# Redesigning a nanobody against a Stutzerimonas stutzeri cupin

The target is a cupin domain-containing protein from the bacterium Stutzerimonas stutzeri.

Target sequence: CPMSILVENGHGENSDEIVKEIIGMGLFPHECCENEIPLGVCIYNADLHFFVISGELEIEADGFPISAHSGAYVHISAGTAHQLIPYENARIYVGGYTKHKAASMSAYVSDA

Starting nanobody (VHH): QVQLVESGGGLVQPGGSLRLSCAASGSSFSRSDMGWYRQAPGKQRELVAHIASRGSTNYADSVKGRFTISRDNAKNTVYLQMNSLKPEDTAVYYCNELNVLLQAGRITDAGGADSWGQGTQVTVSS

Backbone model:
């Protein structure tokens, strides 16, 4: 499985439109505030999809720092080691694989 | 609309140096990842340097150690310091925002840029 990270700008900051986009991907939308974003190195067994709606995230992977600010869509393929570093009270919408709410973003990317 | 104006190119001998500037207008410049690209005649435009919004940098292998990208977010300006120039560096140089693809240990442009500036010509010739 090729490991990759995509950051694509121009998706806007409108929560209702982003929620619709996530649903259109076949995923469950979950809002995460800065304190719900895991800060250490993460590796998920599923693709991670999220949209930045305010603030900024730095994504560190394979020695490369990449920026994702409000209006960005981020796709991190399964198996890709990465670290998310939030700035400016970052808020995101995650496309989750389960509809139940949890205290951490990682719960949304793991099977329940 | 974002407008991009590249400057600082010229004719230089091998081993010489040039500093390129990129002035951008637009509301999101200071938060965007920016890149310097080059395009030689008959070749595809390639990303040579990348700078994240908070200042971290990445370079193509062909320019690593010789080129330095920097930014001044207060002036909405990105710079490319080019040292130890070689004839193969001859190209038109462009700056732009980029959609980032990290894959196979490399950062490349995922595409989708709306517009490009005129670029600035760099010619390295003895």

The site lies mostly on the target's strands. One runs from S4 to N9, another carries F64, P65, I66 and S67, and the acidic E56, E58 and E60 sit nearby. Residues are numbered sequentially along each chain, without an antibody numbering scheme.

Every structure and binding outcome here is a computed prediction, not a measurement. Each trial alters the parent, meaning the best design so far, and only substitutions that improve on it are carried forward.

## Trial 1: N58L

In the nanobody's CDR2, N58 rests against target F64. With leucine in its place, predicted affinity falls. L58 still touches F64, so the contacts do not explain the loss, even though a hydrophobic side chain would seem a natural partner for an aromatic ring.

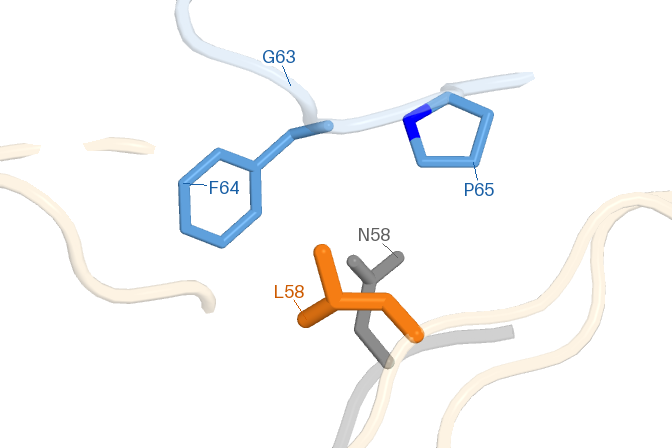
N58L, with the old side chain in gray, the new one in orange and target G63, F64 and P65 in blue. The close-ups each come from a single predicted structure, whose polar contacts are dashed; the description keeps to bonds found in a majority of the models.

## Trial 2: L101Y

L101 in CDR3 only grazes target S4 and I5. Changing it to tyrosine makes the modelled interaction weaker. The ring does settle against target S4 and L6, but added contact brings no benefit here, perhaps because accommodating the bulk costs more than it returns.

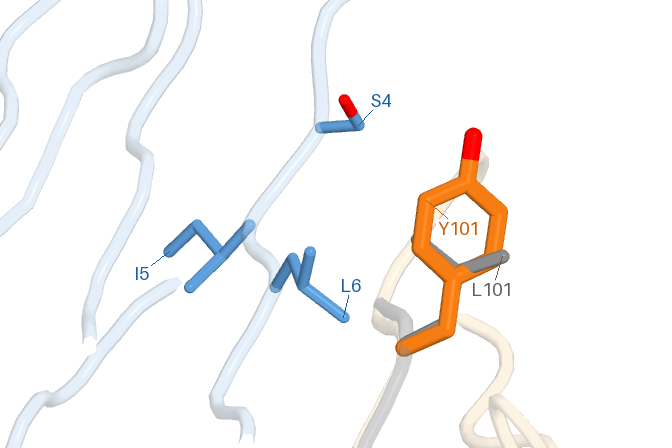
L101Y beside target S4, I5 and L6.

## Trial 3: D33P

Proline replaces D33 of CDR1, which lies against target S67 and hydrogen-bonds to both its side chain and its backbone. Predicted affinity falls sharply. P33 merely brushes target N9, S67 and H69. Its side chain cannot form hydrogen bonds, which probably explains much of the loss, and its rigid ring may also strain the loop.

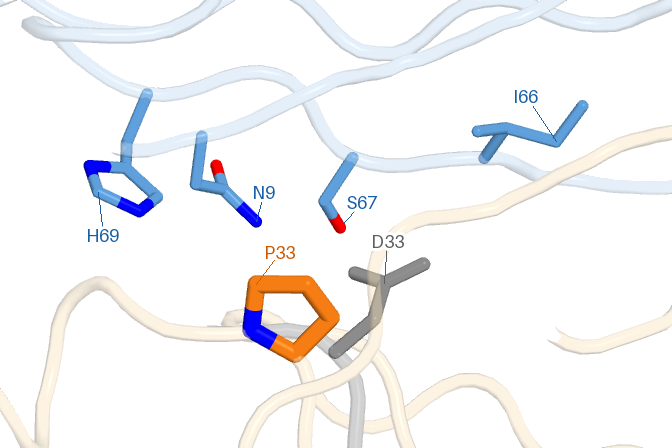
D33P with target N9, I66, S67 and H69.

## Trial 4: R54N

R54 in CDR2 forms a salt bridge with target E56 and leans on Y87. The asparagine variant underperforms in silico. N54 hydrogen-bonds to target E58 instead, while the neighbouring binder residue S53 loses its bond to E56. A short, neutral amide seems a poor substitute for a long, positive side chain on this acidic surface.

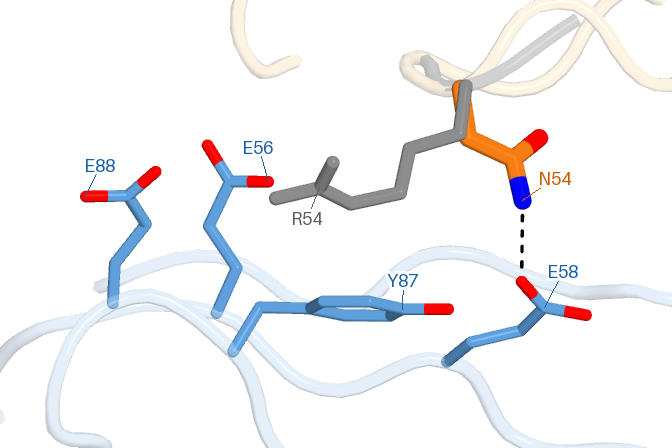
R54N among target E56, E58, Y87 and E88.

## Trial 5: R54Y

The same arginine, with its bridge to target E56 and contact with Y87, now becomes tyrosine. The modelled interaction gets weaker. Y54 packs against target E56 and Y87 and hydrogen-bonds to E56 and E88. Since reach and hydrogen bonding fail to compensate, the positive charge is probably what matters.

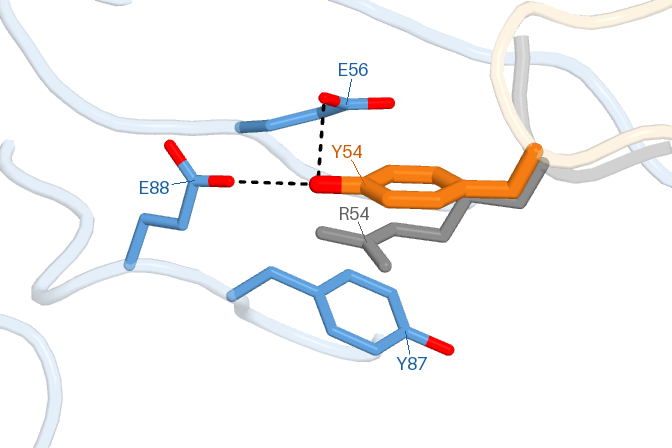
R54Y next to target E56, Y87 and E88.

## Trial 6: D33S and L102M

Serine replaces D33, the CDR1 partner of target S67, and methionine replaces L102 in CDR3. That leucine pairs backbone to backbone with target I5 and nestles among I5, A61, F64 and I66.

The variant underperforms in silico by a wide margin. The prediction gives no reliable binding arrangement, so there are no new contacts to read. Disturbing a polar and a hydrophobic anchor together may be too much, though neither substitution can be blamed alone.

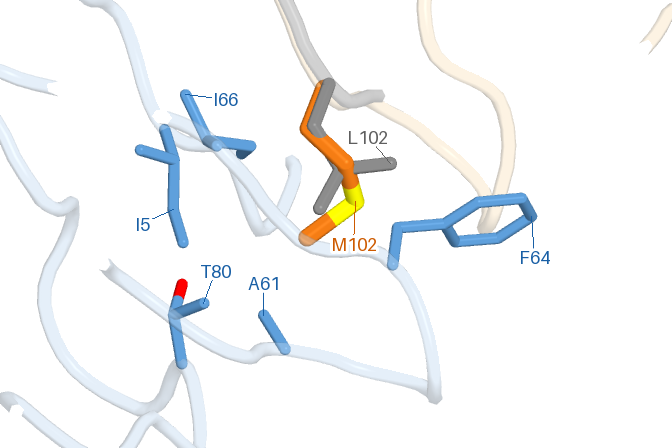
L102M with target I5, A61, F64, I66 and T80.

## Trial 7: A52T

A52 in CDR2, just within reach of target P65 and S67, becomes threonine. Predicted affinity rises, and this design becomes the parent. T52 fits against target P65 and I66, suggesting that its branched side chain fills space that alanine's methyl group leaves open.

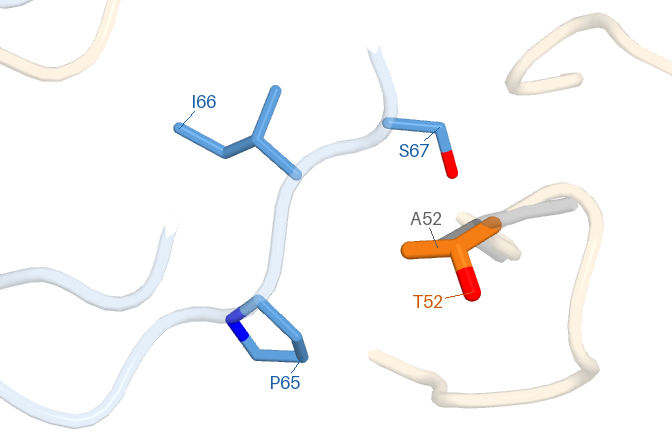
A52T alongside target P65, I66 and S67.

## Trial 8: S53L and L102Q

S53 in CDR2, which hydrogen-bonds to target E56 and S67, becomes leucine. L102, seated among target I5, A61, F64 and I66, becomes glutamine. Together they weaken the modelled interaction.

Both positions keep their backbone hydrogen bonds. L53 touches E56 but lacks serine's side-chain bonds, and Q102 packs only against I66. Binder T52 also loses I66, although binder R31 gains bonds to target H69 and S70. Either mismatch could be responsible: a hydrocarbon beside an acid, or an amide in a hydrophobic patch.

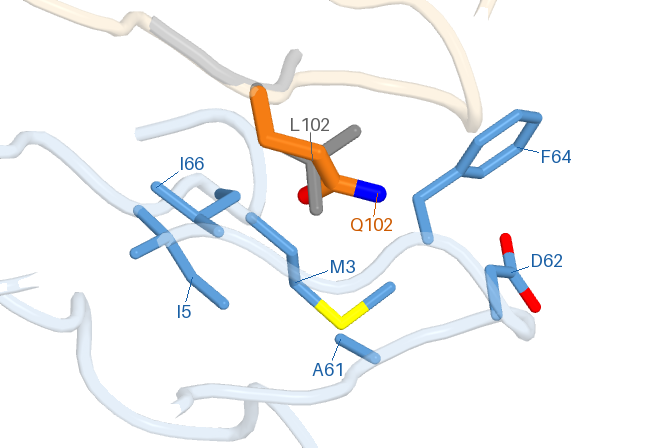
L102Q with target M3, I5, A61, D62, F64 and I66.

## Trial 9: S56R

Arginine takes the place of S56, a CDR2 residue that sits against target P65. The result outperforms the parent in silico, so S56R is carried forward with A52T. R56 keeps the P65 contact and adds salt bridges to target E58 and E60. The gain likely comes from bringing a positive charge to acids that serine leaves unpaired.

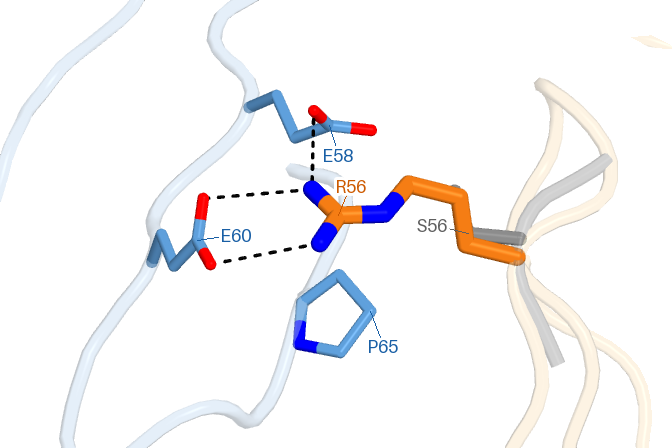
S56R near target E58, E60 and P65.

## Trial 10: Q103E

Q103 in CDR3 contacts target S4, and glutamate offers nearly the same shape with a negative charge. Predicted affinity is essentially unchanged, and the parent keeps glutamine. E103 also rests on S4, a contact that appears indifferent to the choice of amide or acid.

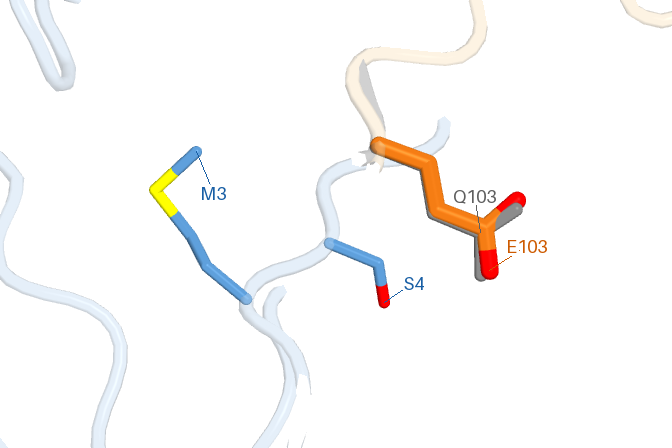
Q103E beside target M3 and S4.

## Trial 11: S32Y and L98M

Tyrosine replaces S32 in CDR1, which only skims target H69. Methionine replaces L98 in CDR3, whose backbone hydrogen-bonds to target N9. The modelled interaction gets stronger, and both substitutions join the parent.

Y32 now lies against N9, while M98 preserves the backbone bond. The new aromatic contact is a plausible source of the gain, but this trial cannot separate its effect from the methionine's.

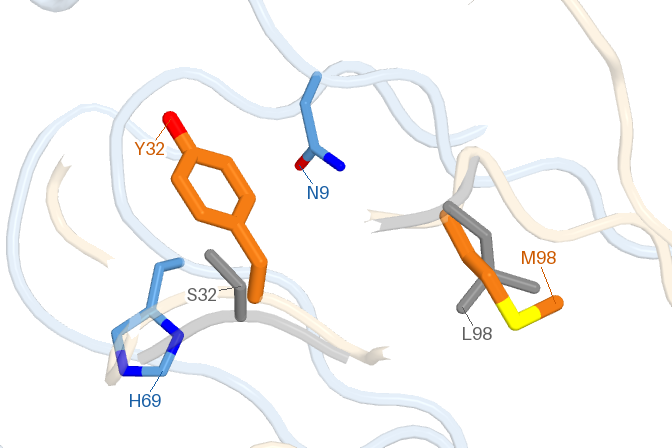
S32Y and L98M with target N9 and H69.

## Trial 12: N99S and L101F

In CDR3, N99 touches target E8 and hydrogen-bonds to the backbone and side chain of N9, while L101 has only glancing contact with S4 and I5. They become serine and phenylalanine, respectively, and predicted affinity falls.

S99 retains only the bond to N9's backbone. F101 meets target S4 and L6, and binder Q103 picks up P2, but binder L102 loses A61 and binder R54 loses a salt bridge to E88 present in the parent. Shortening N99 may be costly, and the result with L101Y suggests that the ring could contribute too.

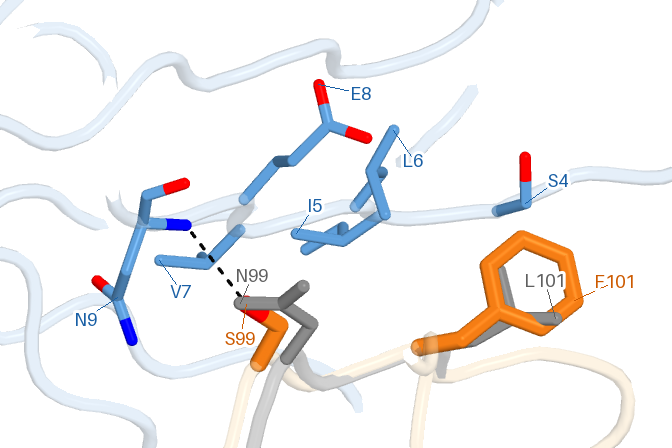
N99S and L101F along target residues S4 to N9.

## Trial 13: R31I

In the current parent, R31 of CDR1 forms a salt bridge with target E13, rests on H69 and hydrogen-bonds to S70. Isoleucine performs about equally in silico and is not adopted. I31 gives up E13 and S70 but stays against H69 and bonds to it through its own backbone. That bond may compensate, or the arginine's polar contacts may be worth little.

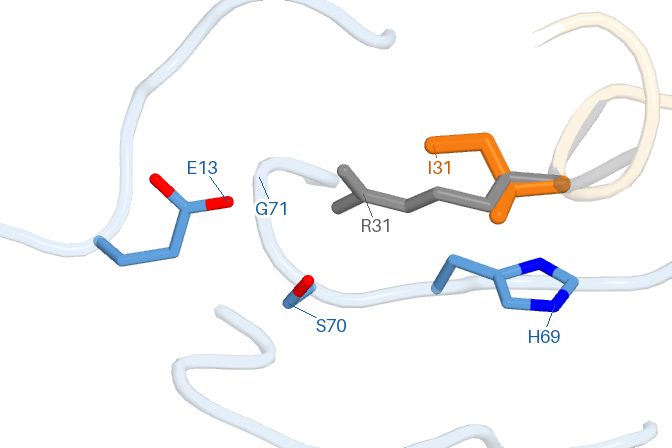
R31I with target E13, H69, S70 and G71.

## Trial 14: Y32S and V100G

Y32, which lies on target N9, returns to serine. Glycine replaces V100 in CDR3, which pairs with the backbone of target V7 and touches I66. The modelled interaction becomes much weaker.

S32 only grazes target H69, and G100 keeps the backbone pairing without the I66 contact. Although binder L101 gains target L6, binder T52 loses I66 and S53 loses its bonds to S67. Glycine may leave a cavity and loosen the loop, with effects that reach CDR2, but removing the tyrosine could share the blame.

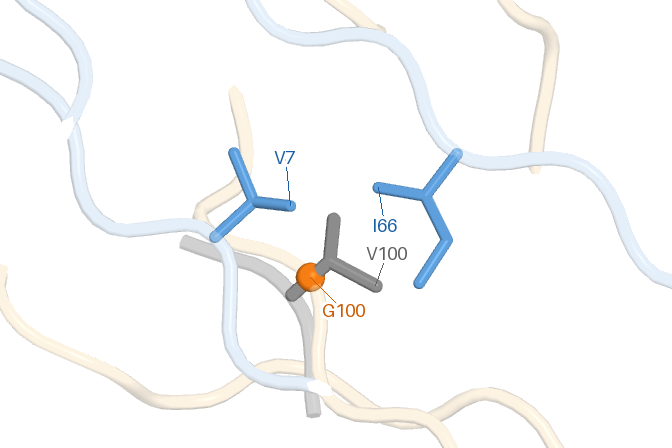
V100G beside target V7 and I66.

## Trial 15: T52V

T52 in CDR2 sits against target P65 and I66, and valine swaps its hydroxyl for a methyl group. Predicted affinity holds about steady, so threonine stays. V52 makes the same contacts, which suggests that the earlier gain over alanine comes from size and shape and does not need the hydroxyl.

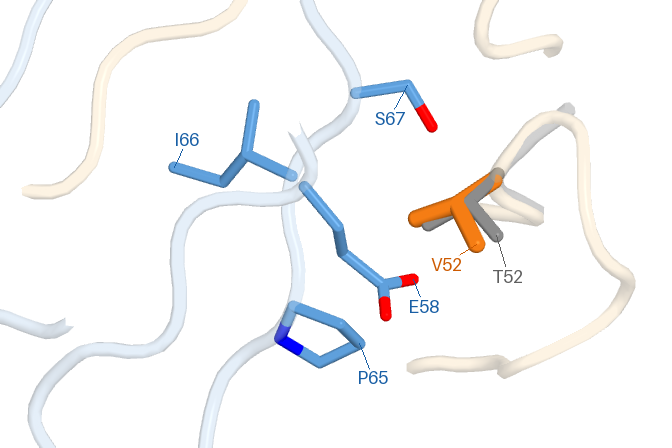
T52V with target E58, P65, I66 and S67.

## Trial 16: S30F and R54Y

S30 in CDR1, which has no consistent contact with the target, becomes phenylalanine. R54, now bridging to target E56 and E88 and leaning on Y87, becomes tyrosine. This pair underperforms in silico.

F30 finds no stable partner either. Y54 packs against E56 and Y87 and hydrogen-bonds to E56, but the salt bridges are gone. Lost charge is the likely cause, given that R54Y alone also lowers predicted affinity in an earlier parent.

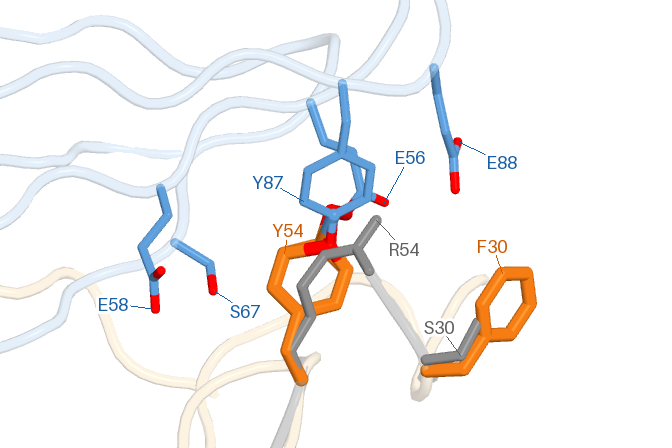
R54Y and S30F with target E56, E58, S67, Y87 and E88.

## Trial 17: G105T

Threonine replaces G105 in CDR3, which lightly brushes target D62 and F64. Predicted affinity falls. T105 packs against F64, and contacts shift along the loop: binder L101 gains target L6 and A104 pairs with the backbone of target M3, while L102 loses A61 and Q103 loses S4. Glycine may permit a loop shape that seats L102 better.

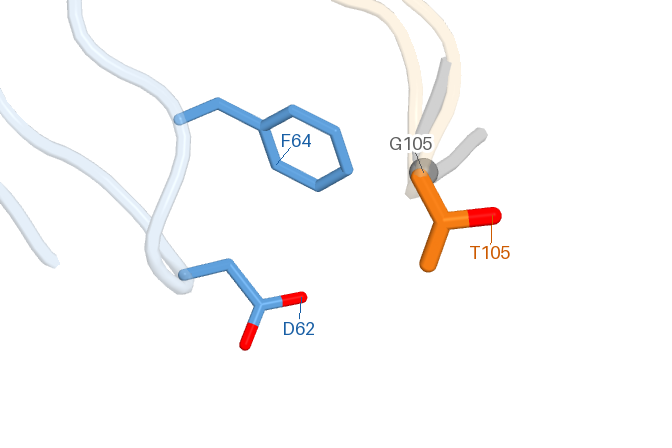
G105T near target D62 and F64.

## The resulting design

The best design is the one from trial 11, carrying S32Y, A52T, S56R and L98M. It far outperforms the starting nanobody in silico, and its interface is predicted with confidence.

Final sequence: QVQLVESGGGLVQPGGSLRLSCAASGSSFSRYDMGWYRQAPGKQRELVAHITSRGRTNYADSVKGRFTISRDNAKNTVYLQMNSLKPEDTAVYYCNEMNVLLQAGRITDAGGADSWGQGTQVTVSS

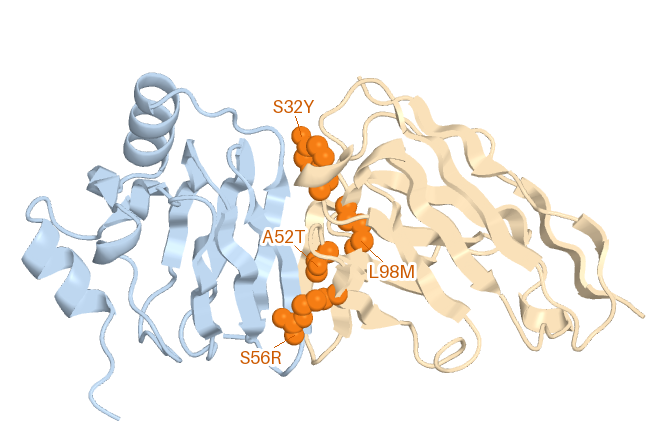
The final complex, with the target in pale blue, the nanobody in pale orange and the side chains from S32Y, A52T, S56R and L98M as orange spheres.

## What this target wants from a binder

The predictions favor a CDR3 that pairs with the target's N-terminal strand, with binder V100 and L102 bonding to the backbones of V7 and I5. Their branched hydrophobic side chains cover target I66, and L102 also reaches I5, A61 and F64. A small branched residue at binder position 52, threonine or valine, extends this packing to target P65.

On the acidic patch, the models prefer long, positive side chains: binder R54 for target E56 and E88, and R56 for E58 and E60. They also favor keeping short hydrogen-bonding residues, with binder D33 and S53 at target S67, and N99 at target N9. Binder Y32 and M98 help as a pair around N9, while position 31 tolerates isoleucine and 103 tolerates glutamate.

The predictions argue against proline at binder position 33, neutral replacements at 54, leucine at 58, aromatic rings at 101 and threonine at 105. Shrinking 99 or 100, making 53 hydrophobic and replacing L102 also look unfavorable, though that evidence comes only from paired substitutions. Extra contact alone does not reliably raise predicted affinity: the gains here add well-matched side chains while leaving the existing anchors in place.